# Reshaping a nanobody against a Rhodobacterales DUF6878 protein

A glutamine stands out from one helix of this DUF6878 domain-containing protein from Rhodobacterales, a long polar side chain among alanines and leucines. That helix and a nearby helical stretch form the site for our binder, a nanobody.

Target sequence: MTNPQIDYAALAAEWRAERETSLKASREALVAQLRTLGISEVTAEYEGYGDSGNVEDVTVQPVEVKLPEALATEVGDFAWSLAYHHHPGFENNEGGYGTLTWDIAADSITLDHADRFVDCSHSYDEGL

Starting nanobody: EVQLVESGGGLVQAGGSLRLSCVASGITDSSRLMAWYRQPPGNERDWVATIHDDLTTDADSVKGRFTVSRDNAKNTLYLQMNSLEPEDTATYYCWDLRNKIWGQGTLVTVSS

Co-folded model of the target and the binder:
Amino acid sequence: MTNPQIDYAALAAEWRAERETSLKASREALVAQLRTLGISEVTAEYEGYGDSGNVEDVTVQPVEVKLPEALATEVGDFAWSLAYHHHPGFENNEGGYGTLTWDIAADSITLDHADRFVDCSHSYDEGL
Amino acid sequence: EVQLVESGGGLVQAGGSLRLSCVASGITDSSRLMAWYRQPPGNERDWVATIHDDLTTDADSVKGRFTVSRDNAKNTLYLQMNSLEPEDTATYYCWDLRNKIWGQGTLVTVSS
């Protein structure tokens, strides 16, 4: 009996497909709830640094609509997961941040994402 | 670990009714958003209905005919399906948003 051969490329493809399926399901369920509440736009700001991160604020339009806290949490988790899907590991080292904007009527999402980096400044001193 | 088990599927004549159940077991948290999906033979999985706390939302194709509900004490999600038509034939899955897991599915066949 031969040892089973692990195909890491196929396993990685399956995991990516599972993430995409999960994101699609979450998006469909969330947009349905947001539409029922009369929300036209969601904005979520996210930040990652030091191998960690979170979504600071989830805000909606029109501003007078009250977003239940539990739903805001789920929207924030979705925003993080989507940002990570498109920018894997962005929270590592110097990190990154961005804004997710979600047009609920059209079900259209944009990510305005930034990665941080370190730069150096050089100087010379003479005549000391 | 969370597991979802659907039940209640079967063969029913058009115009009939079925009630599906989805029992959550294992280590569960208080997921507030759950949903039903269905996969017709040879087609992709389609959203059917969502419940979050007491707020329910249904797909247009089932509006007025299907009712989603939940019994938190039993960790059970329900789908009451009335006025079934042959196009409702599908494998029905429940979805837990928080844990990002699917059940195994339960087959509903609606005959004319």

All structures and binding effects here are computed predictions, not measurements. Residues are numbered sequentially along each chain, without an antibody numbering scheme.

The glutamine is the target's Gln33, and the nanobody meets it with Thr50, His52 and Leu55 of CDR2. CDR3 lies near the target's Ser22, Ser26 and Glu74, while framework aromatics rest along the main helix. Each mutant carries replacements in the nanobody and is compared with the baseline, the best design so far.

## 1. Ile51Thr, Leu97Met and Lys100His

In CDR2, Ile51 grazes the target's Gln33. In CDR3, Leu97 rests against the target's Ser26, Leu30 and Glu74, and Lys100 brushes Ser22 and Ser81. Against the baseline, this mutant likely loses on binding.

It has no reliable modelled pose, so there are no new contacts to explain the loss. The starting design stays.

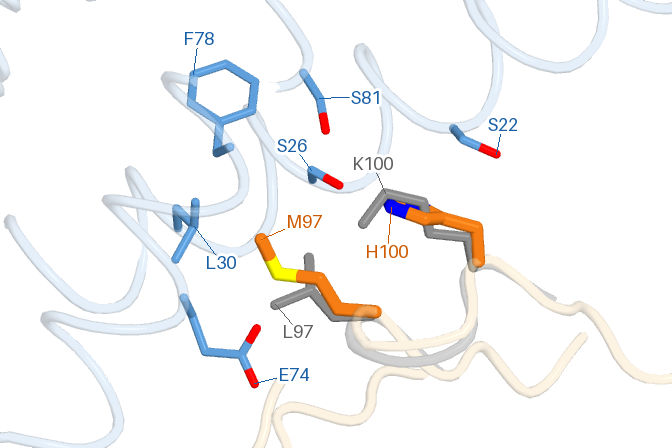
Leu97Met and Lys100His near the target's Ser22, Ser26, Leu30 and Glu74, with old side chains gray, new ones orange and target residues blue. Here and below, any dashes link polar atoms that lie close in one sampled model; the text goes by what most predictions agree on, which may be fewer bonds.

## 2. Leu97Asn

Leu97 lies against the target's hydrophobic Leu30, but also against polar Ser26 and charged Glu74. Asparagine here is predicted to enhance affinity greatly.

Asn97 hydrogen-bonds to Ser26 and Glu74 and still fits against Ser26. Its amide is about the size of leucine's branched end, but can donate and accept hydrogen bonds, which probably suits these polar neighbors better. The gain comes despite losing the Leu30 contact, along with those from the nanobody's Arg32 to Ala70 and His52 to Gln33. This mutant becomes the baseline.

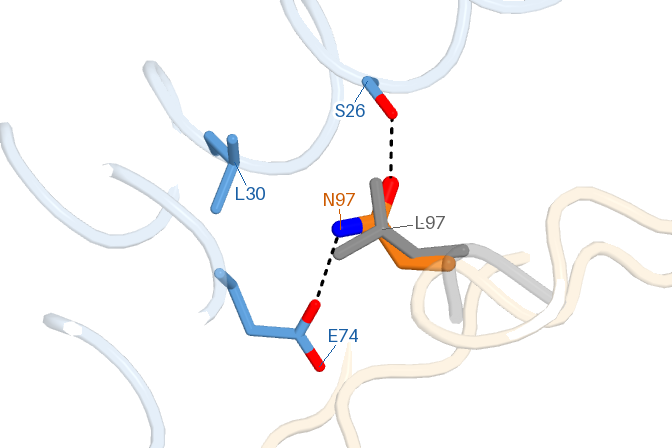
Leu97Asn beside the target's Ser26, Leu30 and Glu74.

## 3. Lys100Arg

Lys100 now makes only glancing contact with the target's Ser22, Ser26 and Glu74. The predicted effect of arginine on binding is roughly neutral.

Arg100 settles against Ser22 and Ser26 and hydrogen-bonds to Ser81, while the backbone of the nanobody's Leu33 gains a hydrogen bond to Glu74. These additions bring no clear benefit, perhaps because ordering a long, flexible side chain has a cost. The baseline keeps lysine.

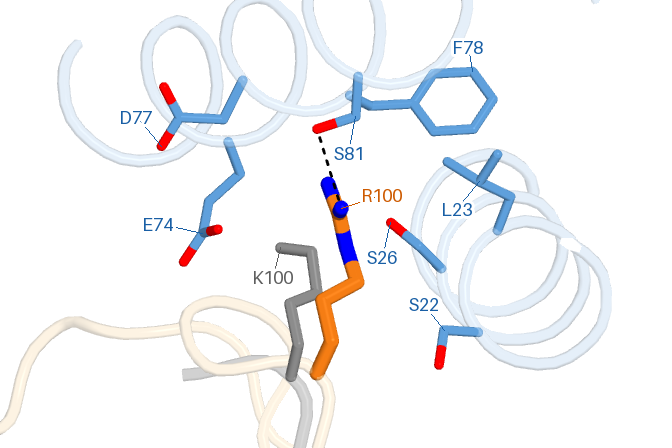
Lys100Arg near the target's Ser22, Ser26, Glu74 and Ser81.

## 4. Ala35Lys and Ile51Lys

Ala35, in CDR1, lightly touches the target's Ala29, and Ile51 does the same at Gln33. In the model, the two lysines sharply decrease the nanobody's affinity.

No dependable pose emerges. Long, charged side chains may fit poorly here, either against the helix or within the nanobody's own fold. Neither replacement is kept.

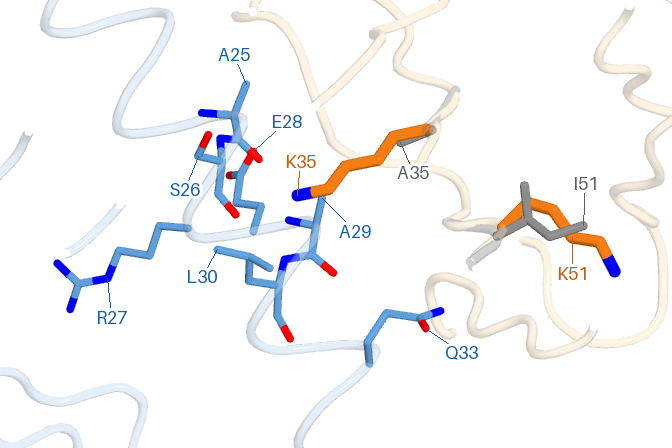
Ala35Lys and Ile51Lys, laid onto the baseline's pose, near the target's Ala29, Leu30 and Gln33.

## 5. His52Arg

His52, in CDR2, leans on the target's Leu71. Against the baseline, His52Arg likely ties on binding.

Arg52 hydrogen-bonds to Gln33 and reaches Pro68 in a target loop, but leaves Leu71. The contacts gained and lost may simply balance, and histidine stays.

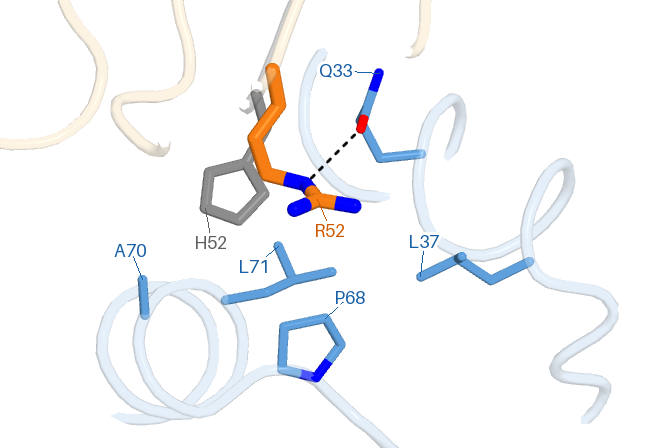
His52Arg among the target's Gln33, Pro68 and Leu71.

## 6. Leu33Tyr, Asn97Thr and Lys100Ala

The nanobody's Leu33 sits against the target's Leu30, Asn97 bonds to Ser26 and Glu74, and Lys100 skims those two residues and Ser22. This mutant is predicted to reduce affinity severely.

Its placement on the target is uncertain. Tyrosine might crowd Leu30, and the shorter threonine might fail to bridge Ser26 and Glu74, but the effects cannot be separated. The baseline stands.

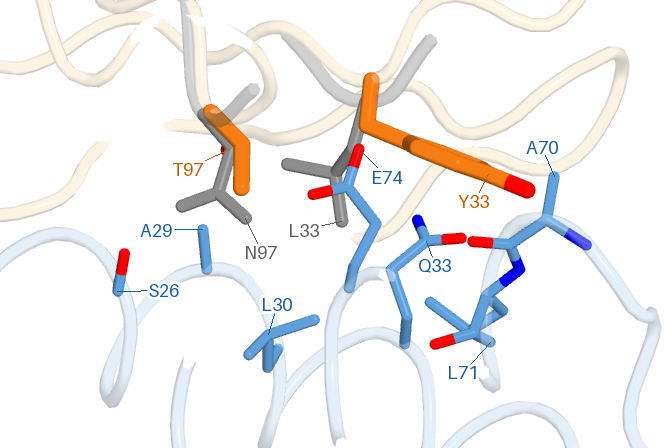
Asn97Thr and Leu33Tyr, laid onto the baseline's pose, near the target's Ser26, Leu30 and Glu74.

## 7. Ser31Asn and Lys100Arg

Ser31, in CDR1, has no steady contact with the target, and Lys100 only grazes it around Ser22. The pair's computed effect on binding is about neutral.

Asn31 just reaches the target's Ala70. Arg100 again meets Ser22 and bonds to Ser81, and the nanobody's Leu33 backbone bonds to Glu74, while its Trp47 loses contact with Glu28. Since Lys100Arg alone also ties, Asn31 seems to add little. Neither is carried forward.

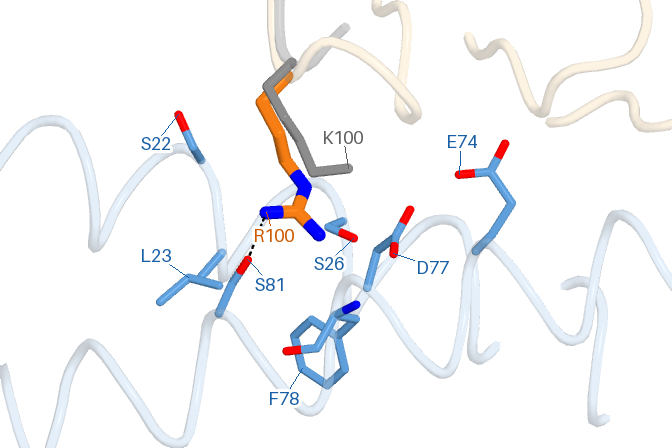
Lys100Arg with the target's Ser22, Ser26 and Ser81.

## 8. Leu33Ala, Thr50Arg and Thr57Lys

The nanobody's Leu33 touches the target's Leu30, while Thr50 fits against Ala29 and Gln33, and Thr57 against Ala32. Together, the replacements greatly decrease predicted affinity.

The model cannot settle on a pose. Alanine removes hydrophobic surface, and long, charged residues may have little room where threonines lie close to the helix. Any of these could contribute, and the baseline is unchanged.

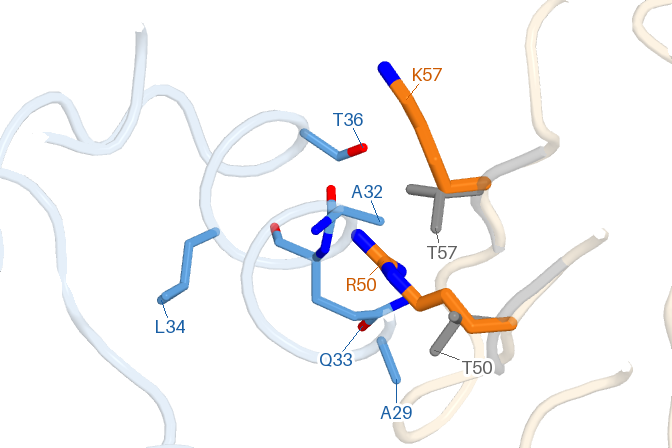
Thr57Lys and Thr50Arg, laid onto the baseline's pose, facing the target's Ala29, Ala32, Gln33 and Thr36.

## 9. His52Gln, Leu55Ser and Asn97Leu

His52 touches the target's Leu71, and Asn97 bonds to Ser26 and Glu74. Leu55 covers Gln33, Thr36 and Leu37, with its backbone hydrogen-bonded to Gln33. Against the baseline, this mutant likely loses on binding by a wide margin.

Gln52 only brushes Gln33, Ala70 and Leu71. Ser55 bonds to Thr36 but gives up leucine's contacts, and the nanobody's Leu33 shifts from Leu30 to Gln33. Leu97 returns to its original neighbors without asparagine's hydrogen bonds. Undoing the second mutant's gain probably explains part of the loss, though stripping Leu55 may also hurt. None of these is kept.

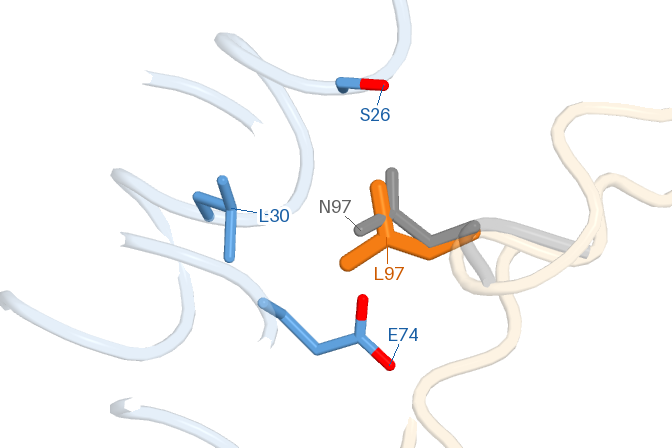
Asn97Leu beside the target's Ser26, Leu30 and Glu74.

## 10. Leu33Gln, Leu55Arg and Lys100Arg

The nanobody's Leu33 meets the target's Leu30, Leu55 spans Gln33, Thr36 and Leu37, and Lys100 lies loosely near Ser22. This combination is predicted to reduce affinity sharply.

No trustworthy pose is found. Lys100Arg is neutral alone, so suspicion falls on the other replacements, each of which puts a polar group where leucine meets a target leucine. The baseline holds.

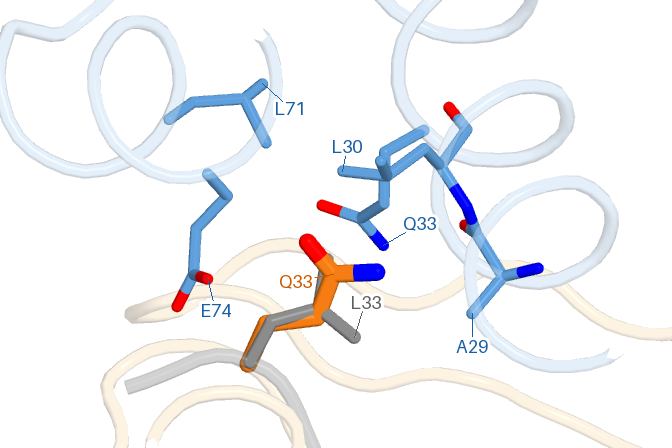
Leu33Gln, laid onto the baseline's pose, near the target's Ala29, Leu30, Leu71 and Glu74.

## 11. Thr57Ser, Arg98Gln and Lys100Arg

Thr57 rests on the target's Ala32, Arg98 forms a salt bridge with Glu74, and Lys100 grazes Ser22, Ser26 and Glu74. The predicted effect on binding is an improvement.

Ser57 stays against Ala32 and hydrogen-bonds to its backbone, as well as to Gln33 and Thr36. Gln98 gives up the salt bridge and hardly reaches Glu74. Arg100 makes the contacts it made alone, the nanobody's Leu33 backbone bonds to Glu74, and its Trp47 leaves Glu28.

Shedding threonine's methyl group may let the hydroxyl at 57 sit better, although no mutant separates this from Arg98Gln. All three replacements enter the baseline.

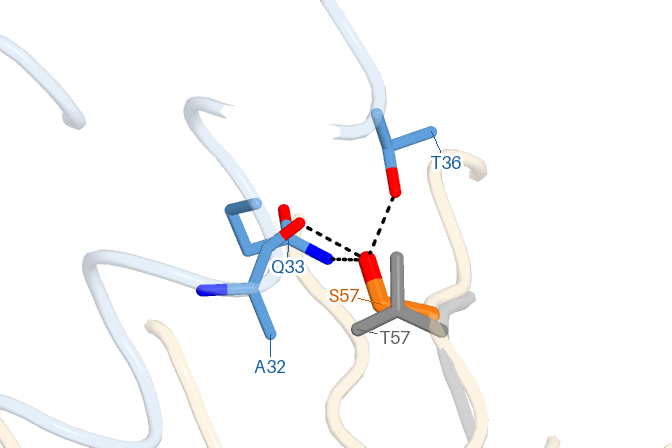
Thr57Ser beside the target's Ala32, Gln33 and Thr36.

## 12. Ala35Tyr and Ile51Trp

Ala35 and Ile51 still make only faint contact with the target's Ala29 and Gln33, respectively. The two aromatics greatly decrease the nanobody's modelled affinity.

The complex has no convincing pose. As with the earlier lysines, one or both may be too large, since a faint contact need not mean spare room. Both are dropped.

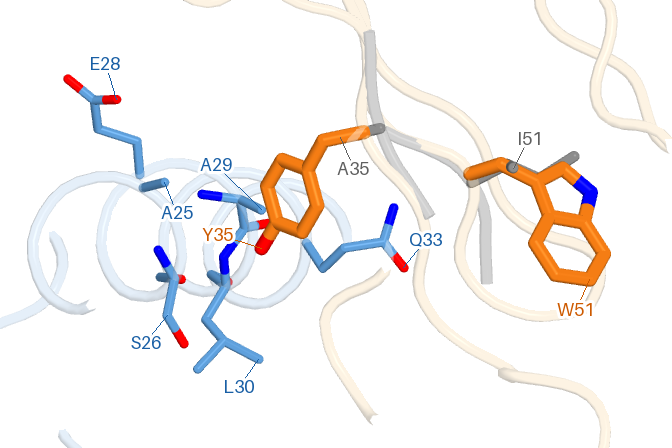
Ala35Tyr and Ile51Trp, laid onto the baseline's pose, near the target's Ala25, Ala29 and Gln33.

## 13. Ser57Trp

Ser57 nestles against the target's Ala32, bonding to its backbone and to Gln33 and Thr36. Against the baseline, Ser57Trp likely loses heavily on binding.

No reliable pose remains, and here a single replacement is responsible. Tryptophan removes the hydroxyl and probably cannot fit so close to the helix. Serine stays.

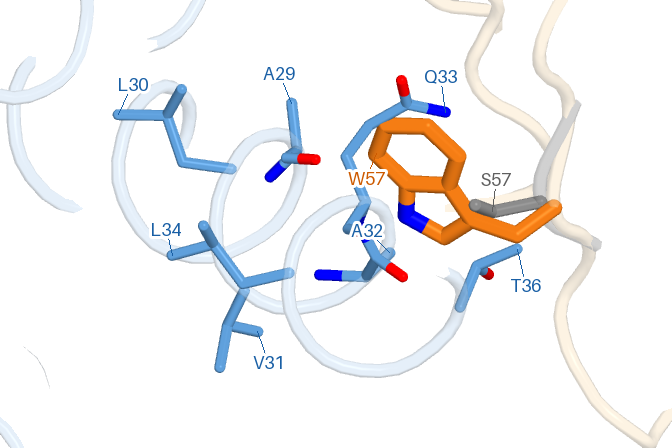
Ser57Trp, laid onto the baseline's pose, against the target's Ala32, Gln33 and Thr36.

## 14. His52Ser and Arg100Gln

His52 now contacts the target's Ala70 and Leu71, while Arg100 lies along Ser22 and Ser26 and bonds to Ser81. The pair is predicted to enhance affinity.

Ser52 hydrogen-bonds to Gln33 and Gln100 to Ser26, while the nanobody's Trp95 loses contact with Ser26. Smaller, neutral side chains may make these bonds at less cost. Arg52 also bonded to Gln33 and only tied, so that bond alone is an unlikely explanation. Neither replacement is tested separately, and both join the baseline.

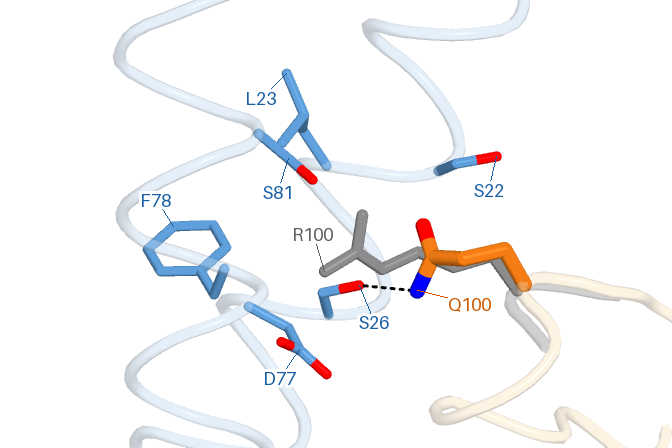
Arg100Gln near the target's Ser22, Ser26 and Ser81.

## 15. Ser31Thr, Thr50Ala and Asn97Asp

Ser31 brushes the target's Ala70, Thr50 fits against Ala29 and Gln33, and Asn97 bonds to Ser26 and Glu74. The computed effect on binding is a large reduction.

The pose is unresolved. Aspartate keeps asparagine's shape but trades its hydrogen-bond donor for a negative charge, which could repel Glu74. Trimming Thr50 may also matter, and the baseline is retained.

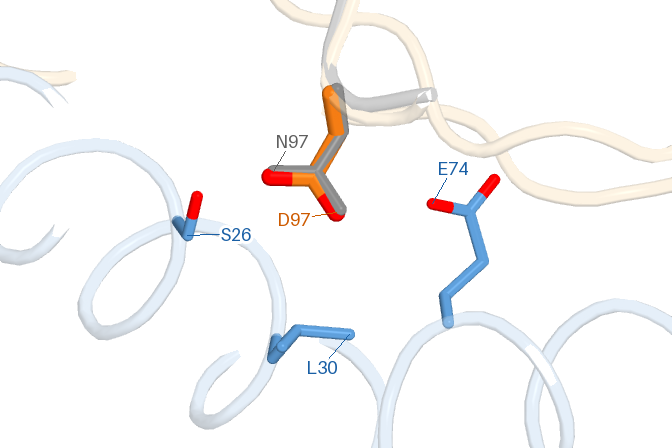
Asn97Asp, laid onto the baseline's pose, beside the target's Ser26, Leu30 and Glu74.

## 16. Thr50Tyr and Ser52Ile

Thr50 lies against the target's Ala29 and Gln33, and Ser52 hydrogen-bonds to Gln33. These replacements strongly decrease the nanobody's predicted affinity.

The model finds no secure placement. Tyrosine may crowd the helix, and isoleucine's side chain cannot hydrogen-bond, but their shares of the loss are unknown. Neither is adopted.

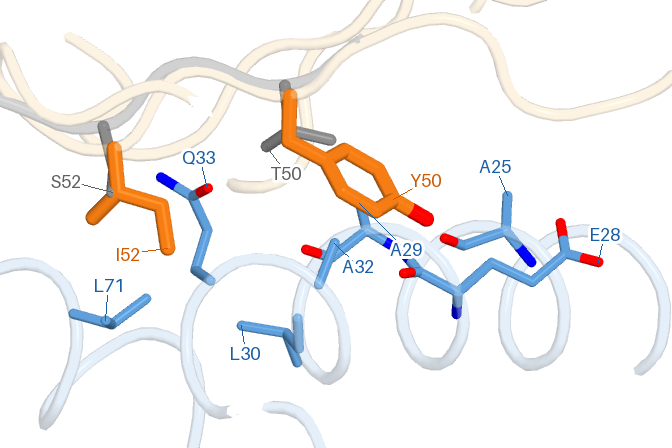
Ser52Ile and Thr50Tyr, laid onto the baseline's pose, around the target's Ala29, Ala32 and Gln33.

## What this target wants

The best design is the fourteenth mutant, which differs from the start by His52Ser, Thr57Ser, Leu97Asn, Arg98Gln and Lys100Gln. Its interface is modelled with confidence, and its predicted binding is far better than the starting nanobody's.

Final nanobody: EVQLVESGGGLVQAGGSLRLSCVASGITDSSRLMAWYRQPPGNERDWVATISDDLTSDADSVKGRFTVSRDNAKNTLYLQMNSLEPEDTATYYCWDNQNQIWGQGTLVTVSS

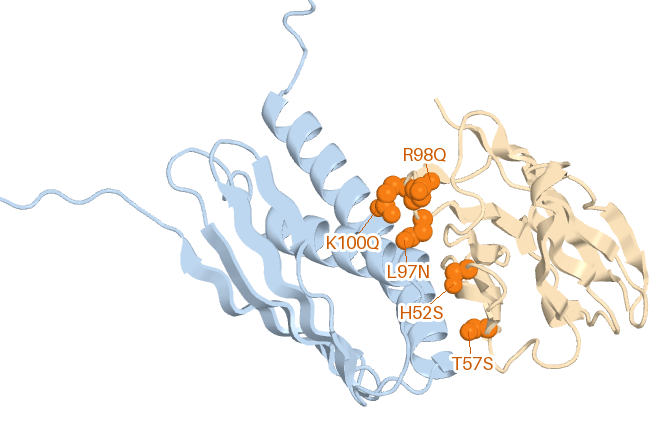
The final complex, with the target pale blue, the nanobody pale orange and side chains that differ from the start as orange spheres.

The predictions favor compact, neutral hydrogen-bonding side chains. The clearest case is Asn97, bridging the target's Ser26 and Glu74. Ser52 and Ser57 bond to the target's Gln33, with Ser57 also reaching Ala32 and Thr36, and Gln100 bonds to Ser26. Support for these three comes from combined replacements.

The favored design also keeps close-fitting contacts along the helix: Leu33 against the target's Ala29 and Leu30, Thr50 against Ala29 and Gln33, and Leu55 across Gln33, Thr36 and Leu37. The nanobody's Tyr37, Trp47, Trp95 and Trp102 cover the target's Ala25, Ala32 and Ser22, though their importance is untested.

The predictions argue most directly against leucine at 97 and tryptophan at 57, and arginine brings no clear gain at 52 or 100. Less certainly, because the evidence comes from combinations, they discourage a negative charge at 97, replacing Leu33 or Leu55, and bulky or charged side chains at 35, 50 and 51.